# Nanobody design against a bacterial microcompartment protein

The nanobody covers a surface formed mainly by the β-strands of its target, a bacterial microcompartment protein that assembles into homohexamers. Nonpolar side chains lie alongside acidic and basic ones on this face.

Target sequence: MKDALGLIETKGLVPAIEAADAMCKAANIALIGYENVGSGLVTVMVRGDVGAVNAAVESGIEAAGRIGCVVSSRVIARPHNDIEKIAAKHKT

Starting nanobody: QVQLQESGGGLVQAGGSLRLSCAVSGIIDTISFGYWYRQAPGKQRELVAIILRLGTADYADSAKGRFTISRDNTKNTVYLQMDNLKPEDTAVYYCNADYRRAEYWGQGTQVTVSS

Folding the sequences together gives this model.
């Protein structure tokens, strides 16, 4: 994976939809996955530039939190893994 | 106290396979998200794989096609199946999990791949 990842897990579908809507409005990100656990937990996963994902997740947490419960969230900002391997070869 | 305990690391020849396990204890339900990270000598720690509550996964480019993350929510255990191992996969592998808006890490397990 080359882009940053953003995750929001909510209690209930309605807060998850609100989070997803807020994320898409806040930044240029791609929705790449979701899970509906059936016990009321829903997760949305997005990908994009690290700045975009940070802004999106912040907006999504705020929006979902106003109408429901955010169970967990995570932003993973990472460089391209192939670039790190190439750099490591040069430095050993 | 929430604890993550990795197991399954070791020494293996190139082309071989290992399965890492991460047992999560001290929780009353299940983790939200599970992760495997690795850190090779002299390098920054890098994400290898992520798994959502029902098994939706995503992988680093270096892991795609060779590694598989999975989880068993009845055992609160996250797994990393590593196939066709290469010397460049040599690292300490760390389990990481999100539970109840907090982040937890294991102590790590050494994987060494000889040529």

Numbering is sequential along each chain and follows no antibody scheme. Every structure and outcome here comes from computational prediction, with no laboratory measurement behind it. Each step makes one swap in the template, meaning the best design so far, and is judged against it.

Step 1. The first swap is arginine in place of Ser32, a CDR1 residue that hydrogen-bonds to target Glu9 and Ser72. Predicted binding is essentially unchanged, and the template keeps serine. Arginine forms a salt bridge with Glu9 and the pose shifts, with binder Phe33 losing packing while binder Ile50 and Asp58 gain some. These changes may roughly cancel.

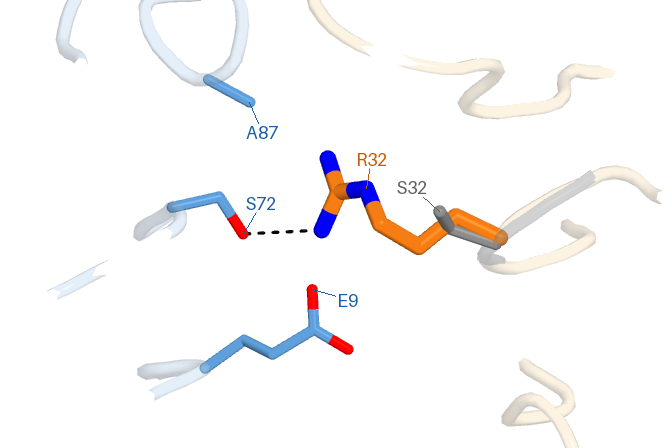
Arginine (orange) in place of Ser32 (gray), with target Glu9, Ser72 and Ala87 (blue) and the old binder overlaid on the new pose. Dashes in these pictures mark polar contacts in a single prediction; only those that persist from model to model count as bonds in the text.

Step 2. Isoleucine goes in place of Arg53 in CDR2. The arginine forms a salt bridge with target Glu9, lies against target Val37 and Leu41, and makes a backbone hydrogen bond to target Glu35. Predicted binding is greatly reduced. The variant has no reliable placement on the target, possibly because isoleucine offers nonpolar bulk without the reach or charge to pair with Glu9.

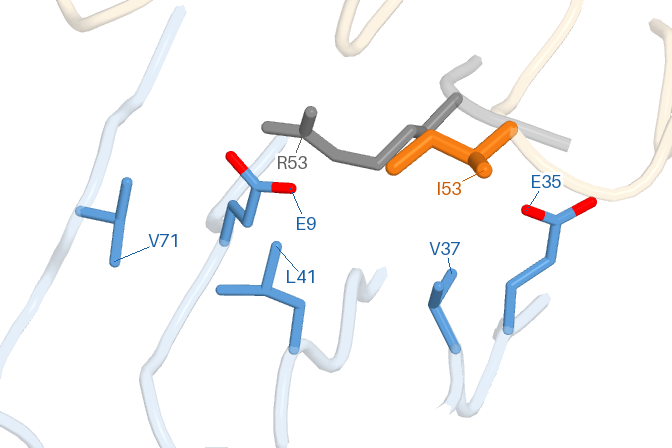
Isoleucine in place of Arg53, with target Glu9, Glu35, Val37 and Leu41.

Step 3. In CDR3, glycine in place of Arg101 removes a side chain that hydrogen-bonds to the backbone of target Val70, at a position whose own backbone bonds to that of target Val71. Predicted binding is improved, and Gly101 joins the template. The Val71 bond survives, a backbone hydrogen bond to target Ser72 appears, and binder Arg53 gains packing against target Glu9. Glycine's flexibility probably helps the loop settle along the strand.

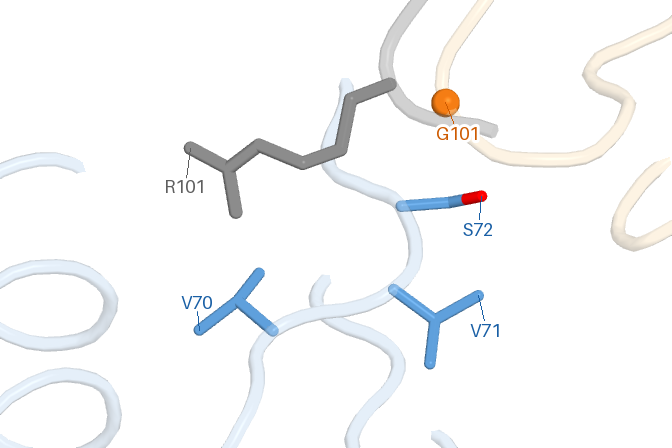
Glycine in place of Arg101, with target Val70, Val71 and Ser72.

Step 4. Binder Tyr35 rests against target Leu7, Arg74 and Ile76 and hydrogen-bonds to that arginine. With glutamine in place of Tyr35, predicted binding is about the same, so the template stands. Glutamine keeps a hydrogen bond to Arg74 but loses the ring's packing. Binder Phe33 now touches Arg74, which may compensate.

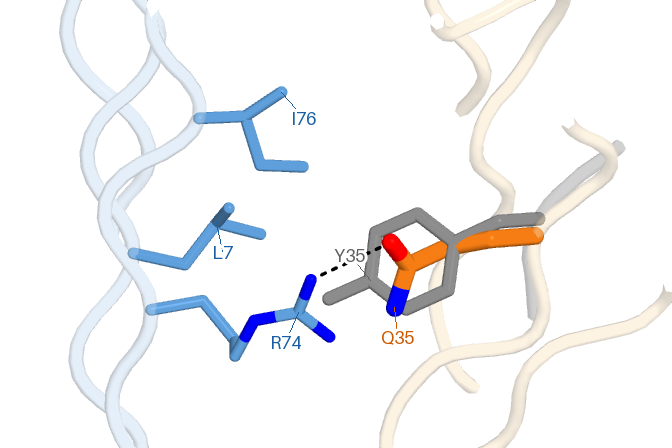
Glutamine in place of Tyr35, with target Leu7, Arg74 and Ile76.

Step 5. Aspartate in place of Glu103 shortens a CDR3 side chain that lies against target Arg74 and forms a salt bridge with it. The swap reduces predicted binding and is dropped. Aspartate only grazes Arg74, and the contacts of binder Tyr35 with target Leu7 and binder Gly101 with target Ser72 also go. Since the charge is the same, the likely problem is reach.

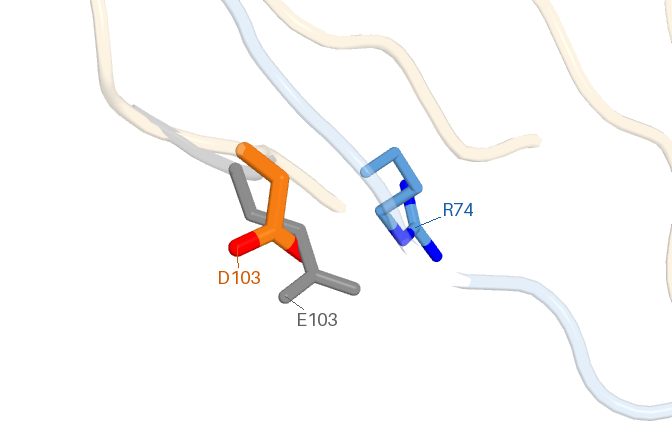
Aspartate in place of Glu103, with target Arg74 and the old binder overlaid on the new pose.

Step 6. This step puts tryptophan in place of Thr56, a CDR2 residue that touches target Glu35 and hydrogen-bonds to it through both side chain and backbone. Predicted binding improves, and Trp56 is carried forward. The backbone bond remains, while the indole reaches target Leu5, Ile32 and Met45. Binder Ile50 also gains contact with Leu5, and binder Phe33 with target Ser73. Covering this nonpolar patch appears to outweigh the lost hydrogen bonds, which include those from binder Tyr35 and Tyr37 to target Arg74.

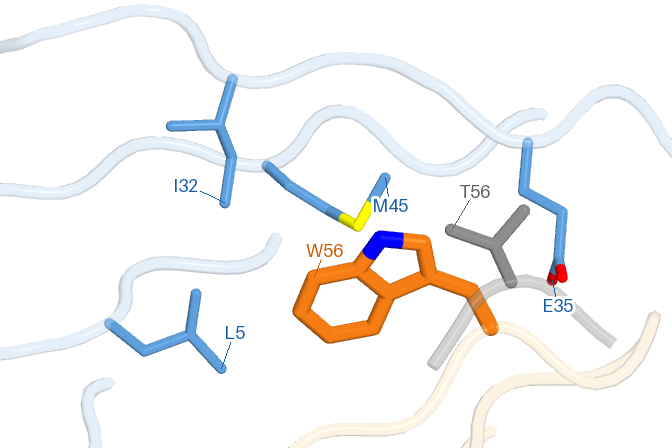
Tryptophan in place of Thr56, with target Leu5, Ile32, Glu35 and Met45.

Step 7. Asparagine in place of Ser32 exchanges the binder hydroxyl that bonds to target Glu9 and Ser72 for an amide. Predicted binding is sharply reduced, and no dependable pose emerges. Size alone is an unlikely cause, since arginine is tolerated in step 1. The amide may disturb serine's bonds without offering a salt bridge in return.

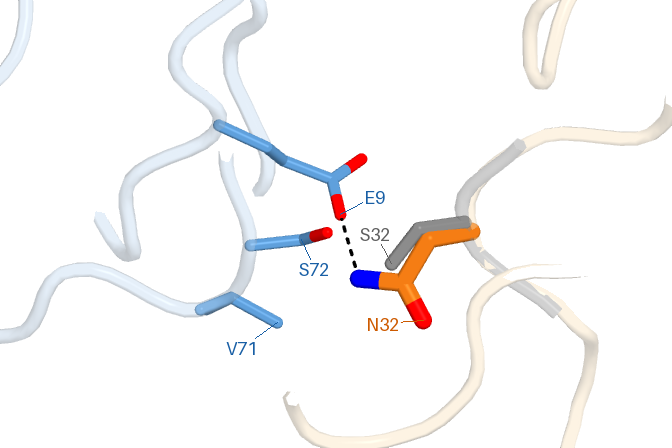
Asparagine in place of Ser32, with target Glu9, Val71 and Ser72.

Step 8. Asp98 of CDR3 forms a salt bridge with target Arg74. Glutamine in place of Asp98 reduces predicted binding by a wide margin, so aspartate stays. The glutamine bonds to the backbone of target Ser73 instead, and binder Phe33 and Glu103 lose some packing. Binder Tyr35 and Tyr37 regain their hydrogen bonds to Arg74, but neutral partners seem a poor substitute for the charge pair.

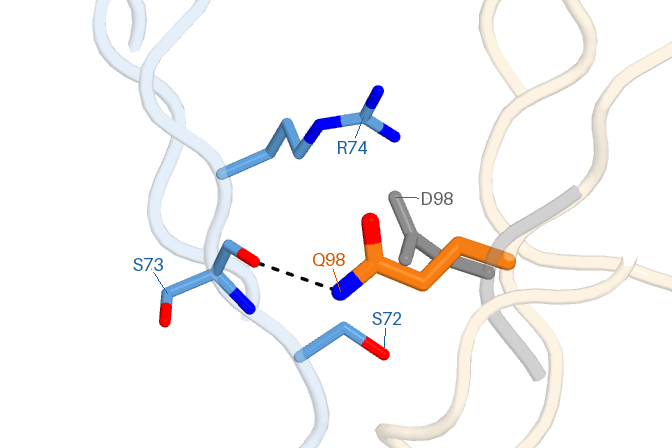
Glutamine in place of Asp98, with target Ser72, Ser73 and Arg74.

Step 9. The swap is arginine in place of Leu52, which sits in CDR2 against target Leu7, Thr43 and Met45. The result is a large reduction in predicted binding, with the nanobody's position left uncertain. This mostly nonpolar site probably cannot repay the cost of stripping water from a charged group.

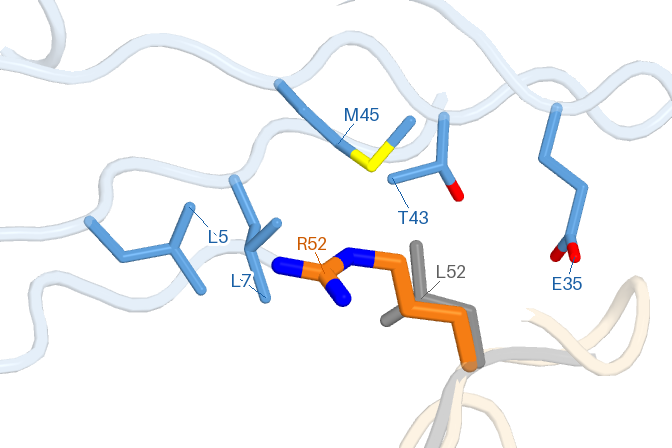
Arginine in place of Leu52, overlaid on the earlier design's pose, with target Leu5, Leu7, Glu35, Thr43 and Met45.

Step 10. Binder Leu54 touches target Glu35 and Val37 and makes a backbone hydrogen bond to the glutamate. With isoleucine in place of Leu54, predicted binding is much reduced. There is no trustworthy pose, so contacts cannot explain the cost of so modest a change. One possibility is that branching next to the backbone strains this part of CDR2.

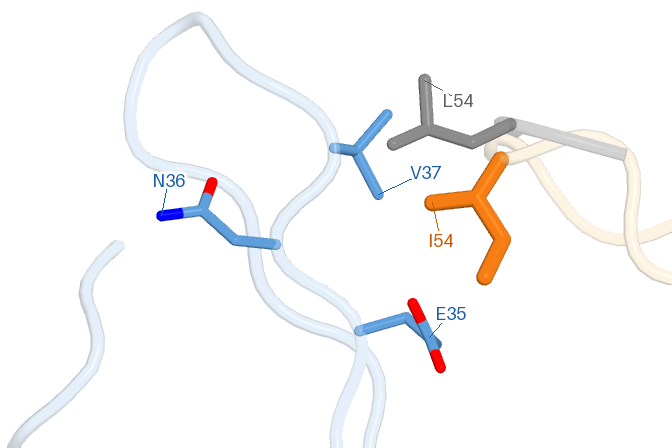
Isoleucine in place of Leu54, with target Glu35, Asn36 and Val37.

Step 11. Lysine in place of Leu52 revisits the binder position that covers target Leu7, Thr43 and Met45. Predicted binding is greatly reduced, and leucine remains. As with arginine, no convincing complex is found, which supports the idea that a long, positively charged side chain does not suit this patch.

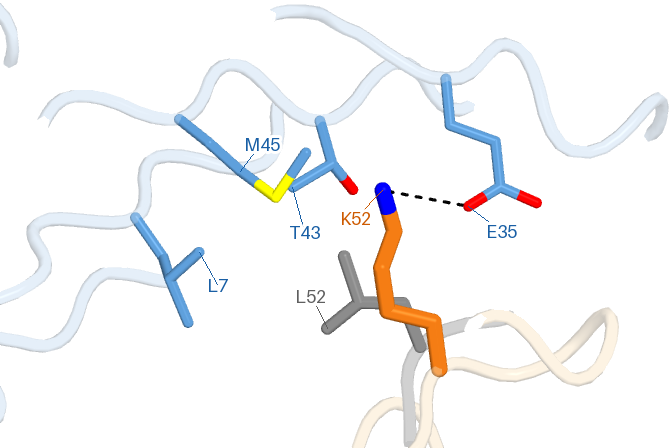
Lysine in place of Leu52, with target Leu7, Glu35, Thr43 and Met45.

Step 12. In CDR1, lysine goes in place of Phe33, whose ring contacts target Leu7, Glu9, Thr43, Ser72 and Ser73. A steep reduction in predicted binding follows, and the pose is unresolved. Although lysine could in principle pair with Glu9, a thin, flexible chain is unlikely to fill the space of a ring that spans several strands.

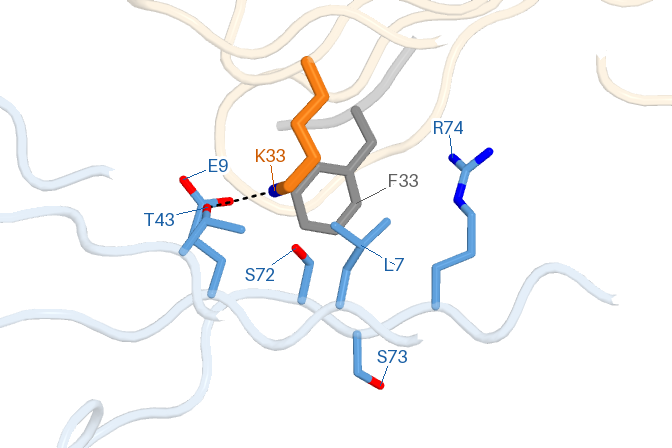
Lysine in place of Phe33, with target Leu7, Glu9, Thr43, Ser72, Ser73 and Arg74.

Step 13. Glycine in place of Asp58 removes the CDR2 carboxylate that forms a salt bridge with target Arg47. Predicted binding is strongly reduced. No reliable arrangement of the two proteins results. Loss of the charge pair is the simplest explanation, though a looser backbone may contribute.

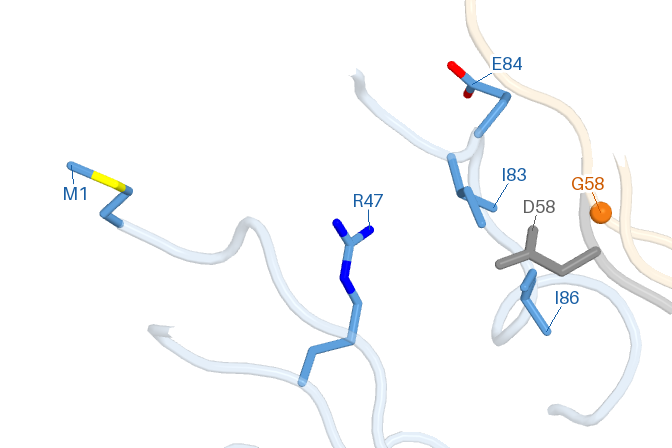
Glycine in place of Asp58, with target Met1, Arg47, Ile83, Glu84 and Ile86.

Step 14. Binder Ser32 still hydrogen-bonds to target Glu9 and Ser72 in the template. Glutamine in place of Ser32 greatly reduces predicted binding and leaves the complex poorly defined. Both amides thus fare badly, which suggests that a larger side chain needs some compensation here, such as arginine's attraction to Glu9.

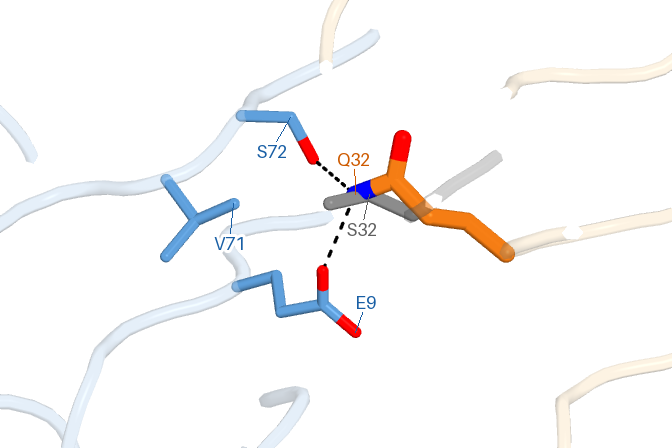
Glutamine in place of Ser32, with target Glu9, Val71 and Ser72.

Step 15. Next comes arginine in place of Tyr35, the CDR1 residue that now leans on target Arg74 and Ile76. Predicted binding is heavily reduced, and tyrosine is retained. Arginine touches the same residues but brings its positive charge close to Arg74, which loses its hydrogen bond with binder Asn96. Repulsion is the likely cause, given that neutral glutamine is tolerated in step 4.

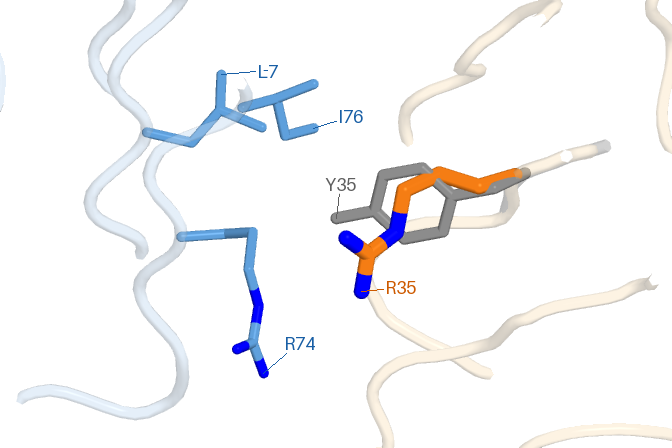
Arginine in place of Tyr35, with target Leu7, Arg74 and Ile76.

Step 16. Phenylalanine in place of Gly55 adds a ring at a CDR2 position whose backbone hydrogen-bonds to target Glu35. Predicted binding is effectively unchanged, and the template keeps glycine. The backbone bond persists, while binder Phe33, Arg53 and Leu54 lose some packing. The ring finds no partner on the target, which may be why it brings no benefit.

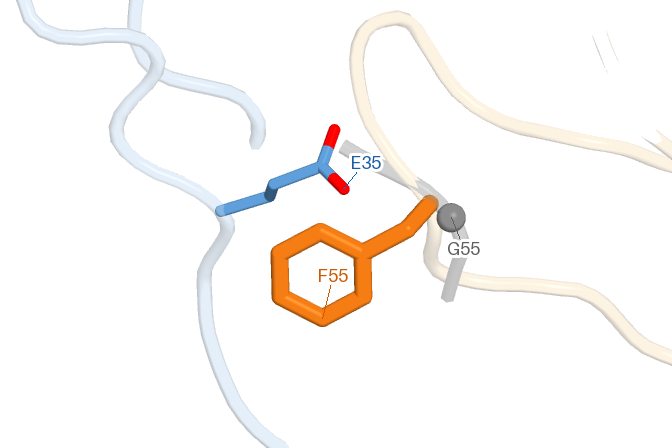
Phenylalanine in place of Gly55, with target Glu35.

Step 17. Ile50 of CDR2 touches target Leu5. With phenylalanine in place of Ile50, predicted binding is reduced, so isoleucine stays. The ring reaches target Ile76 as well as Leu5, but binder Trp56 loses its own contact with Leu5. Binder Gly55 also loses its bond to target Glu35, and binder Asp58 its salt bridge with target Arg47. The extra bulk seems to displace the neighbouring parts of CDR2.

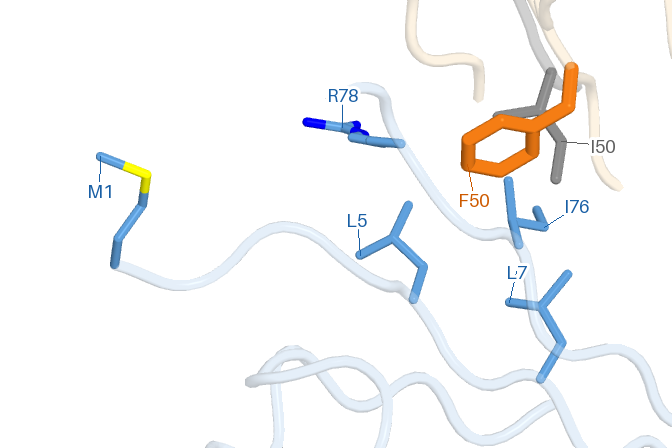
Phenylalanine in place of Ile50, with target Leu5, Leu7, Ile76 and Arg78.

Step 18. Histidine goes in place of Arg53, the binder residue that pairs with target Glu9, rests on target Val37 and Leu41, and bonds through its backbone to target Glu35. Predicted binding is far lower, with no credible pose. Histidine is shorter and mostly neutral, so like isoleucine it probably cannot sustain the salt bridge.

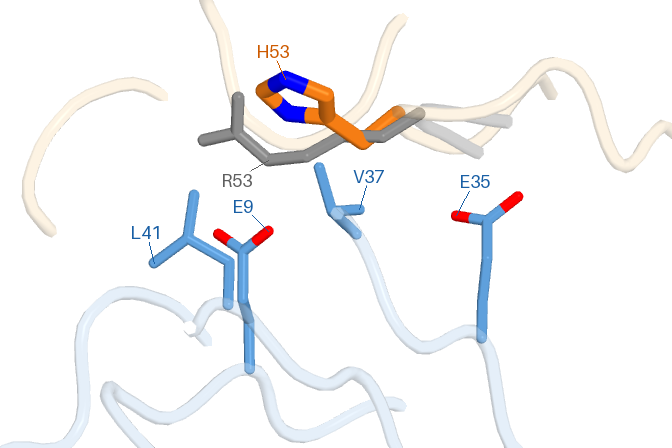
Histidine in place of Arg53, with target Glu9, Glu35, Val37 and Leu41.

Step 19. Glycine in place of Leu54 removes the binder side chain lying against target Glu35 and Val37, at a position that also bonds to Glu35 through its backbone. Predicted binding is improved, and this design becomes the template. The backbone bond holds, binder Phe33 gains contact with target Arg74, and binder Arg53 loses packing against target Glu9 but keeps the salt bridge. These contacts do not clearly explain the gain. Taken with step 10, it suggests that the loop prefers a backbone shape that is easy for glycine and hard for isoleucine.

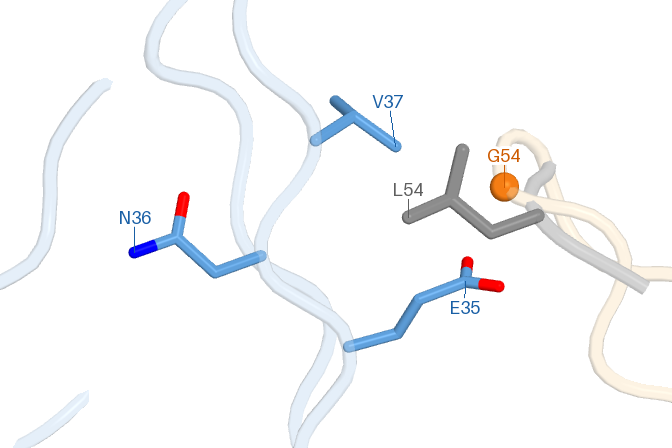
Glycine in place of Leu54, with target Glu35, Asn36 and Val37.

The best design overall is the one from step 19, which carries glycine in place of Arg101, tryptophan in place of Thr56 and glycine in place of Leu54. Its predicted binding is greatly improved over the start, and its interface is modelled with confidence.

Final nanobody: QVQLQESGGGLVQAGGSLRLSCAVSGIIDTISFGYWYRQAPGKQRELVAIILRGGWADYADSAKGRFTISRDNTKNTVYLQMDNLKPEDTAVYYCNADYRGAEYWGQGTQVTVSS

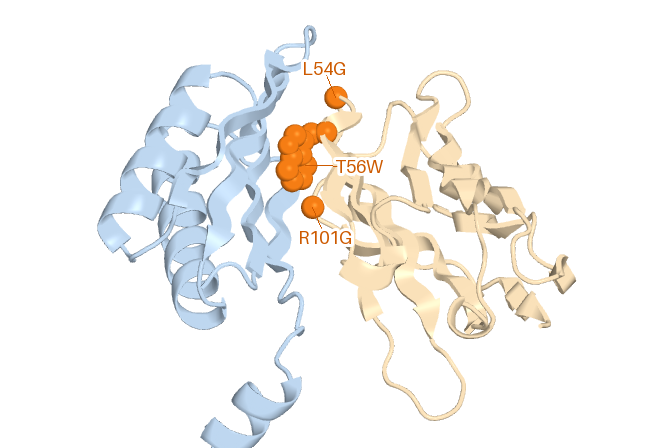
The whole final complex, with the target in pale blue, the binder in pale orange and the side chains that differ from the start as orange spheres.

The predictions favor a binder that covers the target's nonpolar strand residues with well-fitted hydrophobic side chains. That means an aromatic ring at binder position 33 and leucine at 52 over target Leu7 and Thr43, tryptophan at 56 over target Leu5 and Met45, and a moderately sized isoleucine at 50. Around this core they favor complementary charges with enough reach: binder Arg53 for target Glu9, binder Asp58 for target Arg47 and Arg78, and binder Asp98 and Glu103 for target Arg74. Serine suits binder position 32, although arginine is tolerated. Glycine is favored at binder positions 54 and 101, where the backbone makes the hydrogen bonds.

The binder changes to avoid, on these predictions, are positive charge at 33, 35 or 52, an amide at 32, phenylalanine at 50 and isoleucine at 54, along with shortening or neutralizing the side chains that form the salt bridges.